# Designing a nanobody against ribonuclease VapC

The target was a bacterial ribonuclease, VapC: MKAYVLDTNVFVAAFRSDIGGSRQVLEAARARRFDLLLSVPLMLEYESVLTRPEHLAASRASKEDVSAVLDELASVGKRVELMIRTRPRLPDPNDWMVLETAINGRADAIVTFNDRDFRPVATRFRCSVVRPGEVIRGLAEETE

The starting nanobody, numbered sequentially along its chain: EVQLVESGGGLVQAGGSLRLSCVASGITLSSPKLAWYRQPPGNERDWVATILLFVTTYADSVKGRFTVSRDNAKNTLYLQMNSLEPEDTATYYCWDNFNKIWGQGTLVTVSS

Backbone model:
């Protein structure tokens, strides 16, 4: 069973469109097709970003809709405790939460549309960086 | 042009089952939030069920009897209706929350 951490931009994309694989990745996580790794700080970041007025407007979702989706994913995800603090020097604090969750949870990959920012640091910890479409293609091959 | 077309309605005896389909044409169903509503004869349109990505919710009157689902590959929203009662008689509409579009409706009549 592969273990993945999702960058926040995967959630943003999933709420806006079914193009690009993000919704399929969330559906696969909910179906336990892979281990979704979560931490409390990362879940708070997901909620904070997804409930910004511009994101709610674009998705036509309510704050309650965001909470319902996140609660459902929390019910099937694997909780990672952030006991080892690597403190990677990344410009975006959101990227720290994603990376630290991946390192502490021993993720096989970080799933993101912003792979340039993660790849230099993640590879040092034997963590791949992939896009949602790559996850979906990999899952289809496993079920064959 | 985006259209939503419901099908699967008809006449059924109480206790029976029907499956409604809602098919989008023109584009994919892009809203994370899709719903079923119904309008009983002479009454206002009432909420029945919602699917938000993979989270489903139901009106109390249909809970346990109706199931909403979607098939992304077929661009289709479904409503499985079991243990139908005469009070379920209505025109059923699908709703795309993103595009703000109603379907044309499909009539379900449940006889006693």
């Amino acid at each position: 069973m592969k273990a993945y951490v999702l960058d926040t931009n995967v959630f943003v994309a999933a709420f806006r469109s079914d193009i690009g694989g993000s919704r399929q990745v969330l559906e696969a996580a909910r179906a336990r097709r892979f281990d979704l790794l979560l931490s409390v700080p990362l879940m708070l970041e997901y909620e904070s970003v997804l409930t910004r007025p511009e994101h709610l407007a674009a998705s036509r979702a309510s704050k309650e809709d965001v909470s319902a989706v996140l609660d459902e994913l929390a019910s099937v995800g694997k909780r990672v405790e952030l006991m080892i603090r690597t403190r990677p020097r990344l410009p975006d604090p959101n990227d720290w939460m994603v990376l630290e969750t991946a390192i502490n949870g021993r993720a096989d990959a970080i799933v993101t549309f912003n792979d340039r920012d993660f790849r230099p640091v993640a590879t040092r910890f034997r963590c791949s960086v992939v896009r949602p479409g790559e996850v979906i293609r990999g899952l289809a091959e496993e079920t064959e | 042009e985006v259209q939503l077309v419901e099908s699967g309605g008809g006449l059924v005896q109480a206790g029976g089952s029907l499956r409604l389909s809602c098919v989008a044409s023109g584009i994919t169903l892009s809203s994370p939030k899709l719903a079923w509503y119904r309008q009983p004869p002479g009454n206002e349109r009432d909420w029945v069920a919602t699917i938000l990505l993979f989270v489903t919710t139901y009106a109390d009157s249909v809970k346990g009897r109706f199931t909403v689902s979607r098939d992304n590959a077929k661009n289709t929203l479904y409503l499985q209706m079991n243990s139908l009662e005469p009070e379920d008689t209505a025109t059923y509409y699908c709703w795309d929350n993103f595009n703000k579009i109603w379907g044309q409706g499909t009539l379900v009549t449940v006889s006693s």

All structures and changes in binding described here were predicted, not measured.

## CDR2 and the target's helices

The first candidate mutated the nanobody's Phe54 to Glu and was probably a much weaker binder than the starting design. Phe54 had rested against target Leu26, Val69 and Leu73, along with Glu27, Arg30 and Glu72. With Glu there, the nanobody could not be placed reliably. A carboxylate was likely a poor match for greasy side chains flanked by acids.

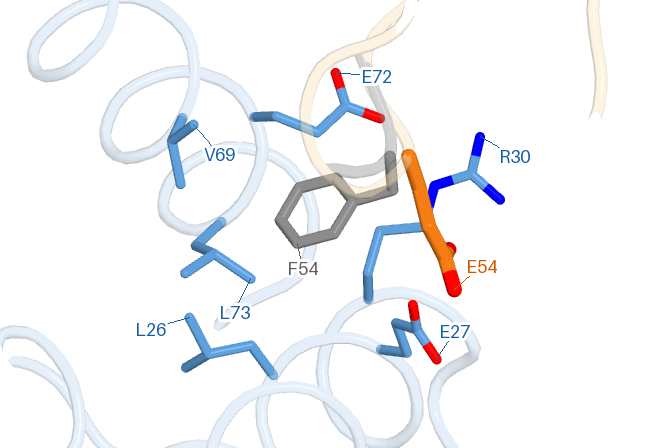
Phe54 to Glu, overlaid on the earlier pose near target Leu26, Glu27, Val69 and Glu72, with the old side chain gray, the new one orange and target residues blue. Dashes in these pictures mark polar contacts in a single prediction; some don't hold up in repeat predictions, and the text doesn't count them.

## CDR1 and CDR3

Following Pro32 to Glu and Phe98 to Leu, the modelled complex was far less stable. In CDR1, Pro32 had touched target Phe15 and Arg23. In CDR3, Phe98 had lain against target Arg60 and hydrogen-bonded to it through the backbone. No dependable pose emerged, and this candidate alone could not show which mutation was responsible.

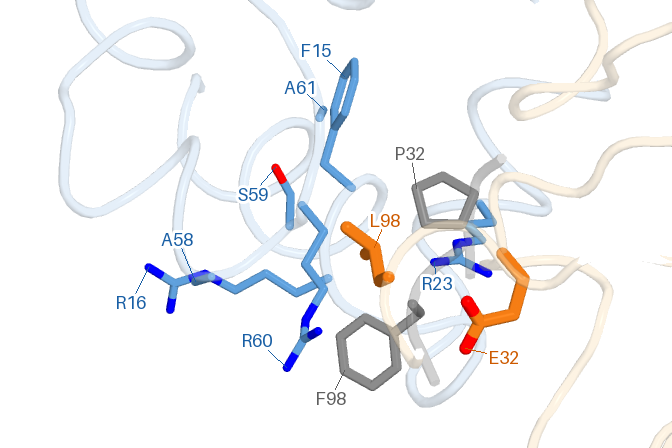
Pro32 to Glu and Phe98 to Leu, overlaid on the earlier pose near target Phe15, Arg23 and Arg60.

With Ser31 to Glu, engagement with the target likely faded. Ser31 had only grazed target Arg23. An acid beside an arginine might look attractive, but the binding position became uncertain, and so slight an original contact did not explain why.

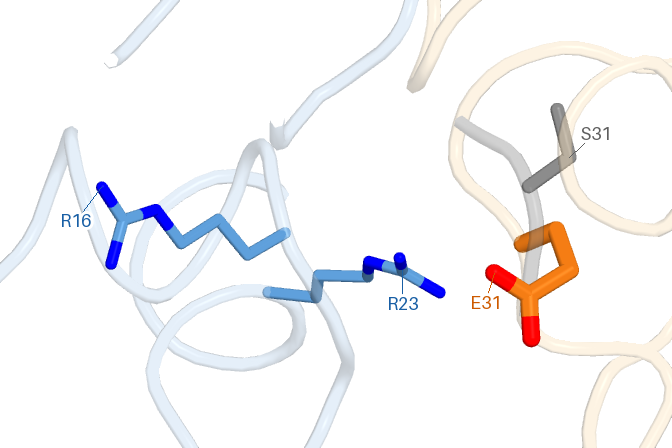
Ser31 to Glu, with target Arg16 and Arg23.

For Phe98 to Leu alone, the predicted binding outlook was strongly positive, and this candidate became the running best. Leu98 kept the side-chain contact and backbone hydrogen bond with target Arg60 and also reached Ser59. The nanobody's Pro32 traded target Arg23 for Ser59. The smaller side chain may have let both loops settle against this stretch of the target. The result also pointed to Glu32 as the liability in the earlier pair.

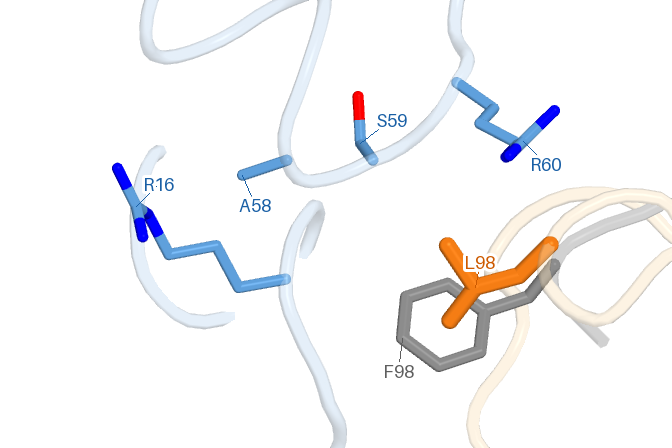
Phe98 to Leu, with target Ala58, Ser59 and Arg60.

## CDR2 and neighbouring CDR1

For predicted binding, Leu53 to Gln was very harmful. Leu53 had nestled among target Phe15, Arg23 and Val69, and the mutant had no well-defined pose. Gln is similar in size, so the likely problem was a polar amide on a largely hydrophobic surface.

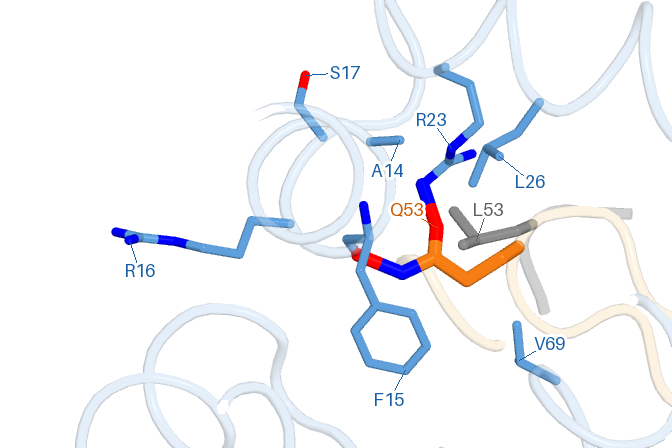
Leu53 to Gln, with target Phe15, Arg23 and Val69.

The Phe54 to His candidate was predicted to perform far worse than the running best. His kept a flat ring where Phe had met target Leu26, Val69 and Leu73, yet no trustworthy pose was found. A ring apparently did not suffice when it was polar.

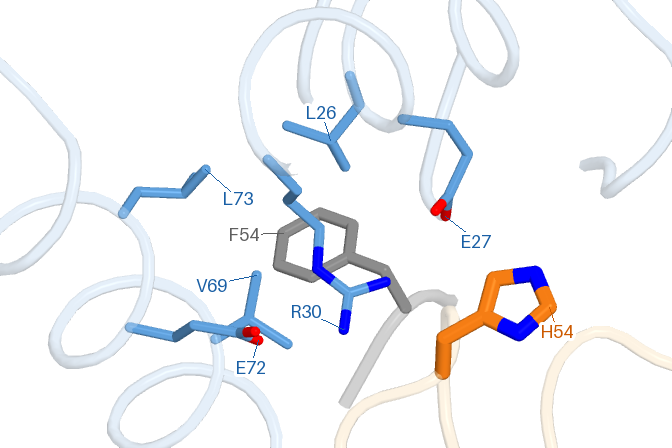
Phe54 to His, with target Leu26, Arg30, Val69 and Leu73.

Versus the running best, the Phe54 to Asn candidate was probably a much weaker binder. Its placement on the same target patch was also unresolved. Because Asn is neutral, charge alone could not account for the losses here. Glu, His and Asn together suggested a need for a nonpolar side chain.

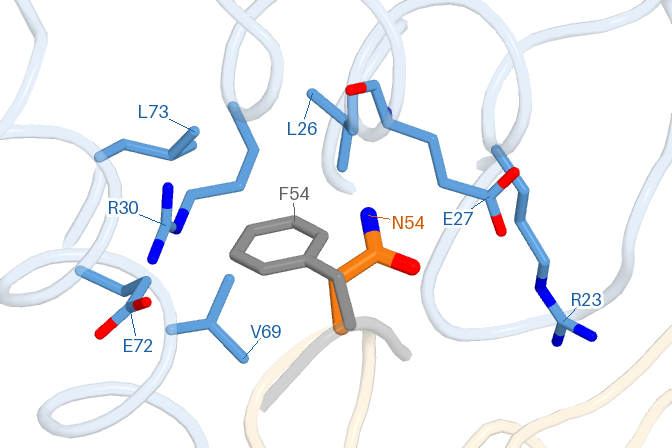
Phe54 to Asn, overlaid on the earlier pose near target Leu26, Glu27, Val69 and Leu73.

After Pro32 to Arg and Leu52 to Gln, the complex was expected to be far less stable. Pro32 had sat against target Phe15 and Ser59, and Leu52 against Asp65 and Val69. The candidate gave no credible pose. Both mutations replaced nonpolar contacts with polar groups, and removing proline may also have loosened CDR1, but their effects could not be separated.

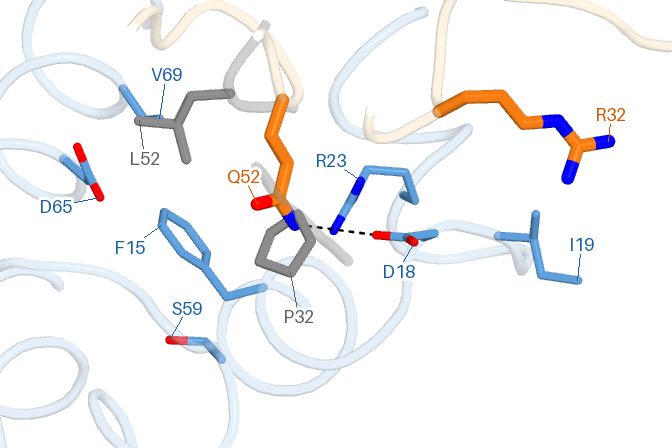
Pro32 to Arg and Leu52 to Gln, with target Phe15, Ser59, Asp65 and Val69.

With Leu29 to Phe and Leu52 to Tyr, engagement likely fell sharply. Leu29 had brushed target Arg23, whereas Phe29 made no consistent contact. Tyr52 kept target Asp65 and Val69, added Phe15 and Ala61, and hydrogen-bonded to the Ser59 backbone. Meanwhile, the nanobody's Pro32 lost target Phe15 and Ser59, and its Lys33 no longer pressed against Asp65. The bulky ring may have crowded out CDR1, although Phe29 could also have disturbed that loop. Contacts gained by one residue had to be weighed against those its neighbours lost.

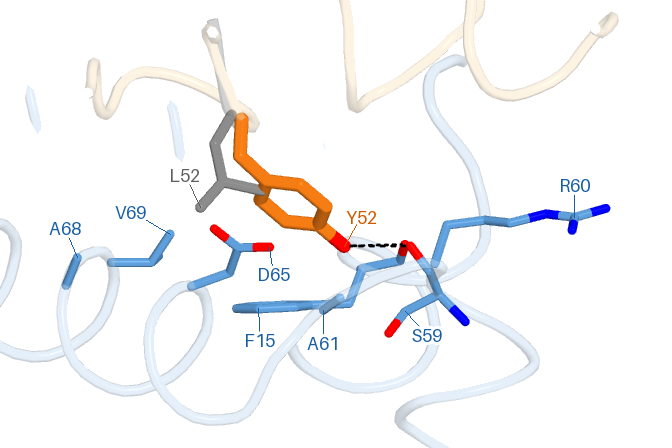
Leu52 to Tyr, with target Phe15, Ser59, Ala61, Asp65 and Val69.

## Around target Arg23, Arg60 and Asp65

For Ser30 to Pro with Leu98 to Asp, the predicted outlook was strongly negative. The Ser30 backbone had hydrogen-bonded to target Arg23, while Leu98 had held Ser59 and Arg60. The mutant's position on the target was unclear. Proline restricts the backbone and Asp removes nonpolar surface, so either could have been responsible.

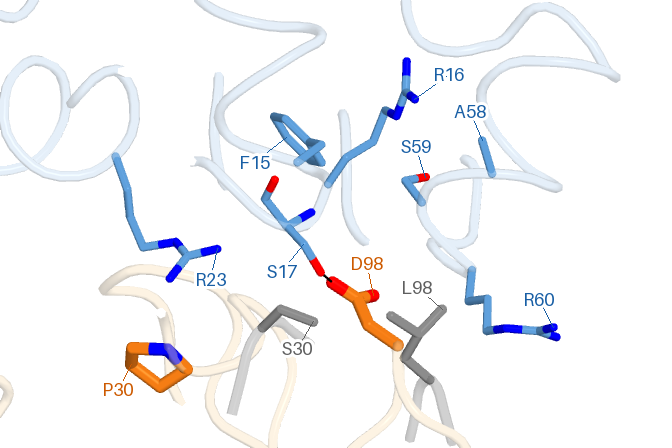
Ser30 to Pro and Leu98 to Asp, with target Arg23, Ser59 and Arg60.

Lys33 to Arg was predicted to be very harmful to binding. Lys33 had formed a salt bridge with target Asp65. Arg preserved the charge, but no reliable pose remained. Its broader guanidinium group perhaps did not fit the space available.

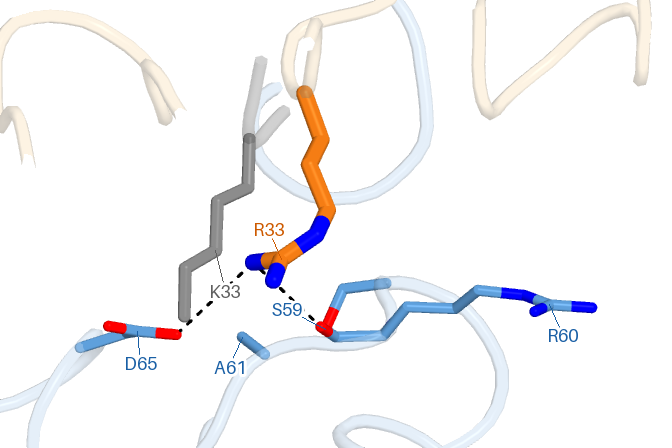
Lys33 to Arg, with target Arg60 and Asp65.

The Asn97 to Trp candidate was expected to perform far worse than the running best. Asn97 had hydrogen-bonded to the backbone of target Arg60, a residue that Trp97 only skimmed. The nanobody's Pro32 and Leu98 lost target Ser59, and its Lys33 lost close packing with Asp65. New hydrogen bonds from framework Asn72 to target Arg23 and Glu27 suggested that the nanobody had shifted, without making up for those losses.

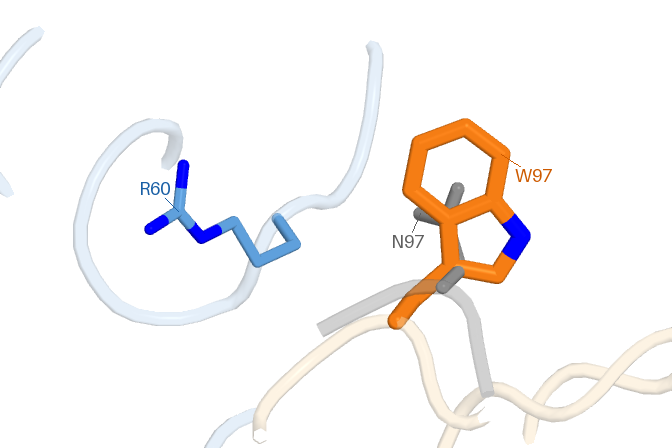
Asn97 to Trp, with target Arg60.

The Lys100 to Gln candidate was probably a stronger binder, and it became the running best, retaining Leu98. Lys100 had lain against target Arg60, putting like charges close together. Gln100 kept the contact, so the gain plausibly came from removing the repulsion.

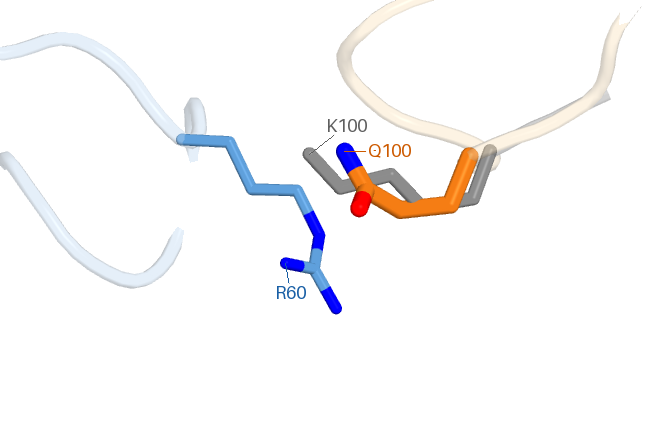
Lys100 to Gln, with target Arg60.

Following Leu52 to Phe and Asn97 to Ser, the modelled complex was less stable. Phe52 added target Phe15 and Ala61 to the existing Asp65 and Val69 contacts, but Ser97 lost the hydrogen bond to the Arg60 backbone. The nanobody's Leu98 lost target Ser59 and its own bond to Arg60, and Val55 lost target Glu72, although Gln100 gained a hydrogen bond to Arg60. Neither mutation was isolated, but the pattern echoed the losses seen with Tyr52 and Trp97.

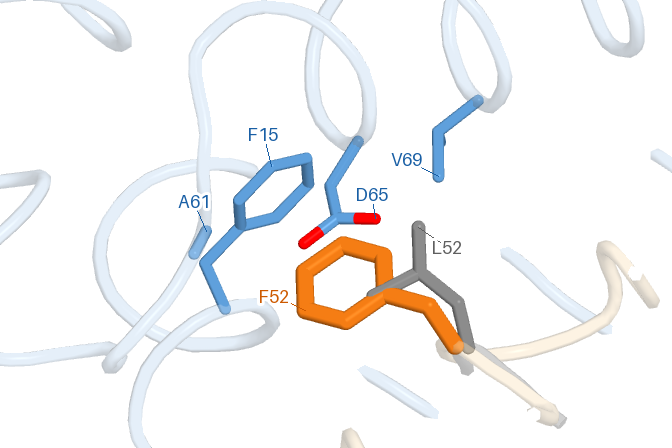
Leu52 to Phe, with target Phe15, Ala61, Asp65 and Val69.

## CDR2 near target Val69

With Leu52 to Ile and Phe54 to Val, engagement likely intensified, and both mutations joined the running best. Ile52 kept target Asp65, and Val54 kept Leu26, Glu27, Arg30, Glu72 and Leu73. Both gave up target Val69, so the contacts did not explain the gain, and neither mutation could take sole credit. Position 54 evidently did not need a ring, at least alongside Ile52.

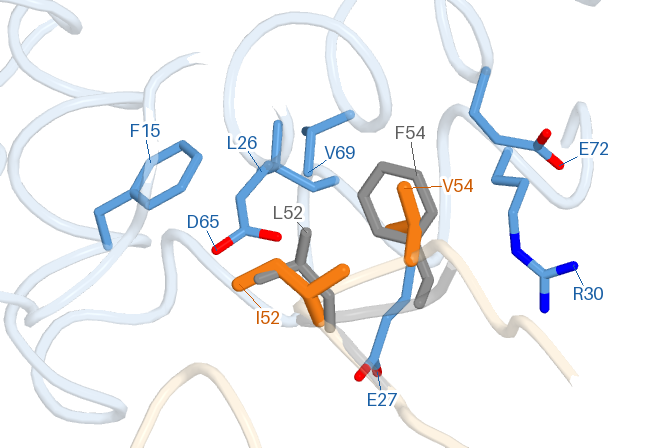
Leu52 to Ile and Phe54 to Val, with target Leu26, Arg30, Asp65, Val69 and Glu72.

## What VapC wants from a binder

The best design overall carried Ile52, Val54, Leu98 and Gln100. It had a well-defined pose and was predicted to bind far better than the start: EVQLVESGGGLVQAGGSLRLSCVASGITLSSPKLAWYRQPPGNERDWVATIILVVTTYADSVKGRFTVSRDNAKNTLYLQMNSLEPEDTATYYCWDNLNQIWGQGTLVTVSS

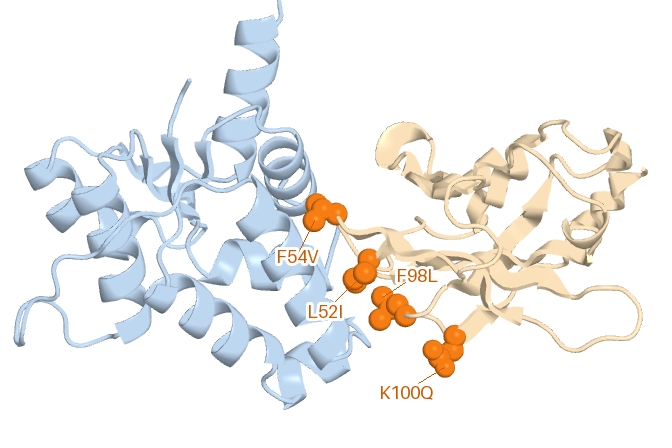
The final complex, with the target pale blue, the nanobody pale orange and side chains that differ from the start as orange spheres.

The predictions favored a nonpolar CDR2 against the target's helices. Leu53 covered target Ala14, Phe15, Arg23 and Val69, Val54 lay by Leu26 and Leu73, and the untested Val55 met Ala68, Val69 and Glu72. Polar replacements at nanobody positions 53 and 54 fared badly, and aromatic rings at 52 appeared only in losing pairs.

In CDR1, the predictions favored keeping the Ser30 backbone bond to target Arg23, Pro32 against Phe15 and Ser59, and Lys33, rather than Arg, paired with Asp65. Candidates with Glu at 31 or a charge at 32 lost ground.

Around target Ser59 and Arg60, they favored Asn97 for its hydrogen bond, Leu over Phe at 98, and neutral Gln over Lys at 100. Throughout, they preferred modestly sized side chains that left neighbouring contacts in place over bulky ones that added contacts of their own.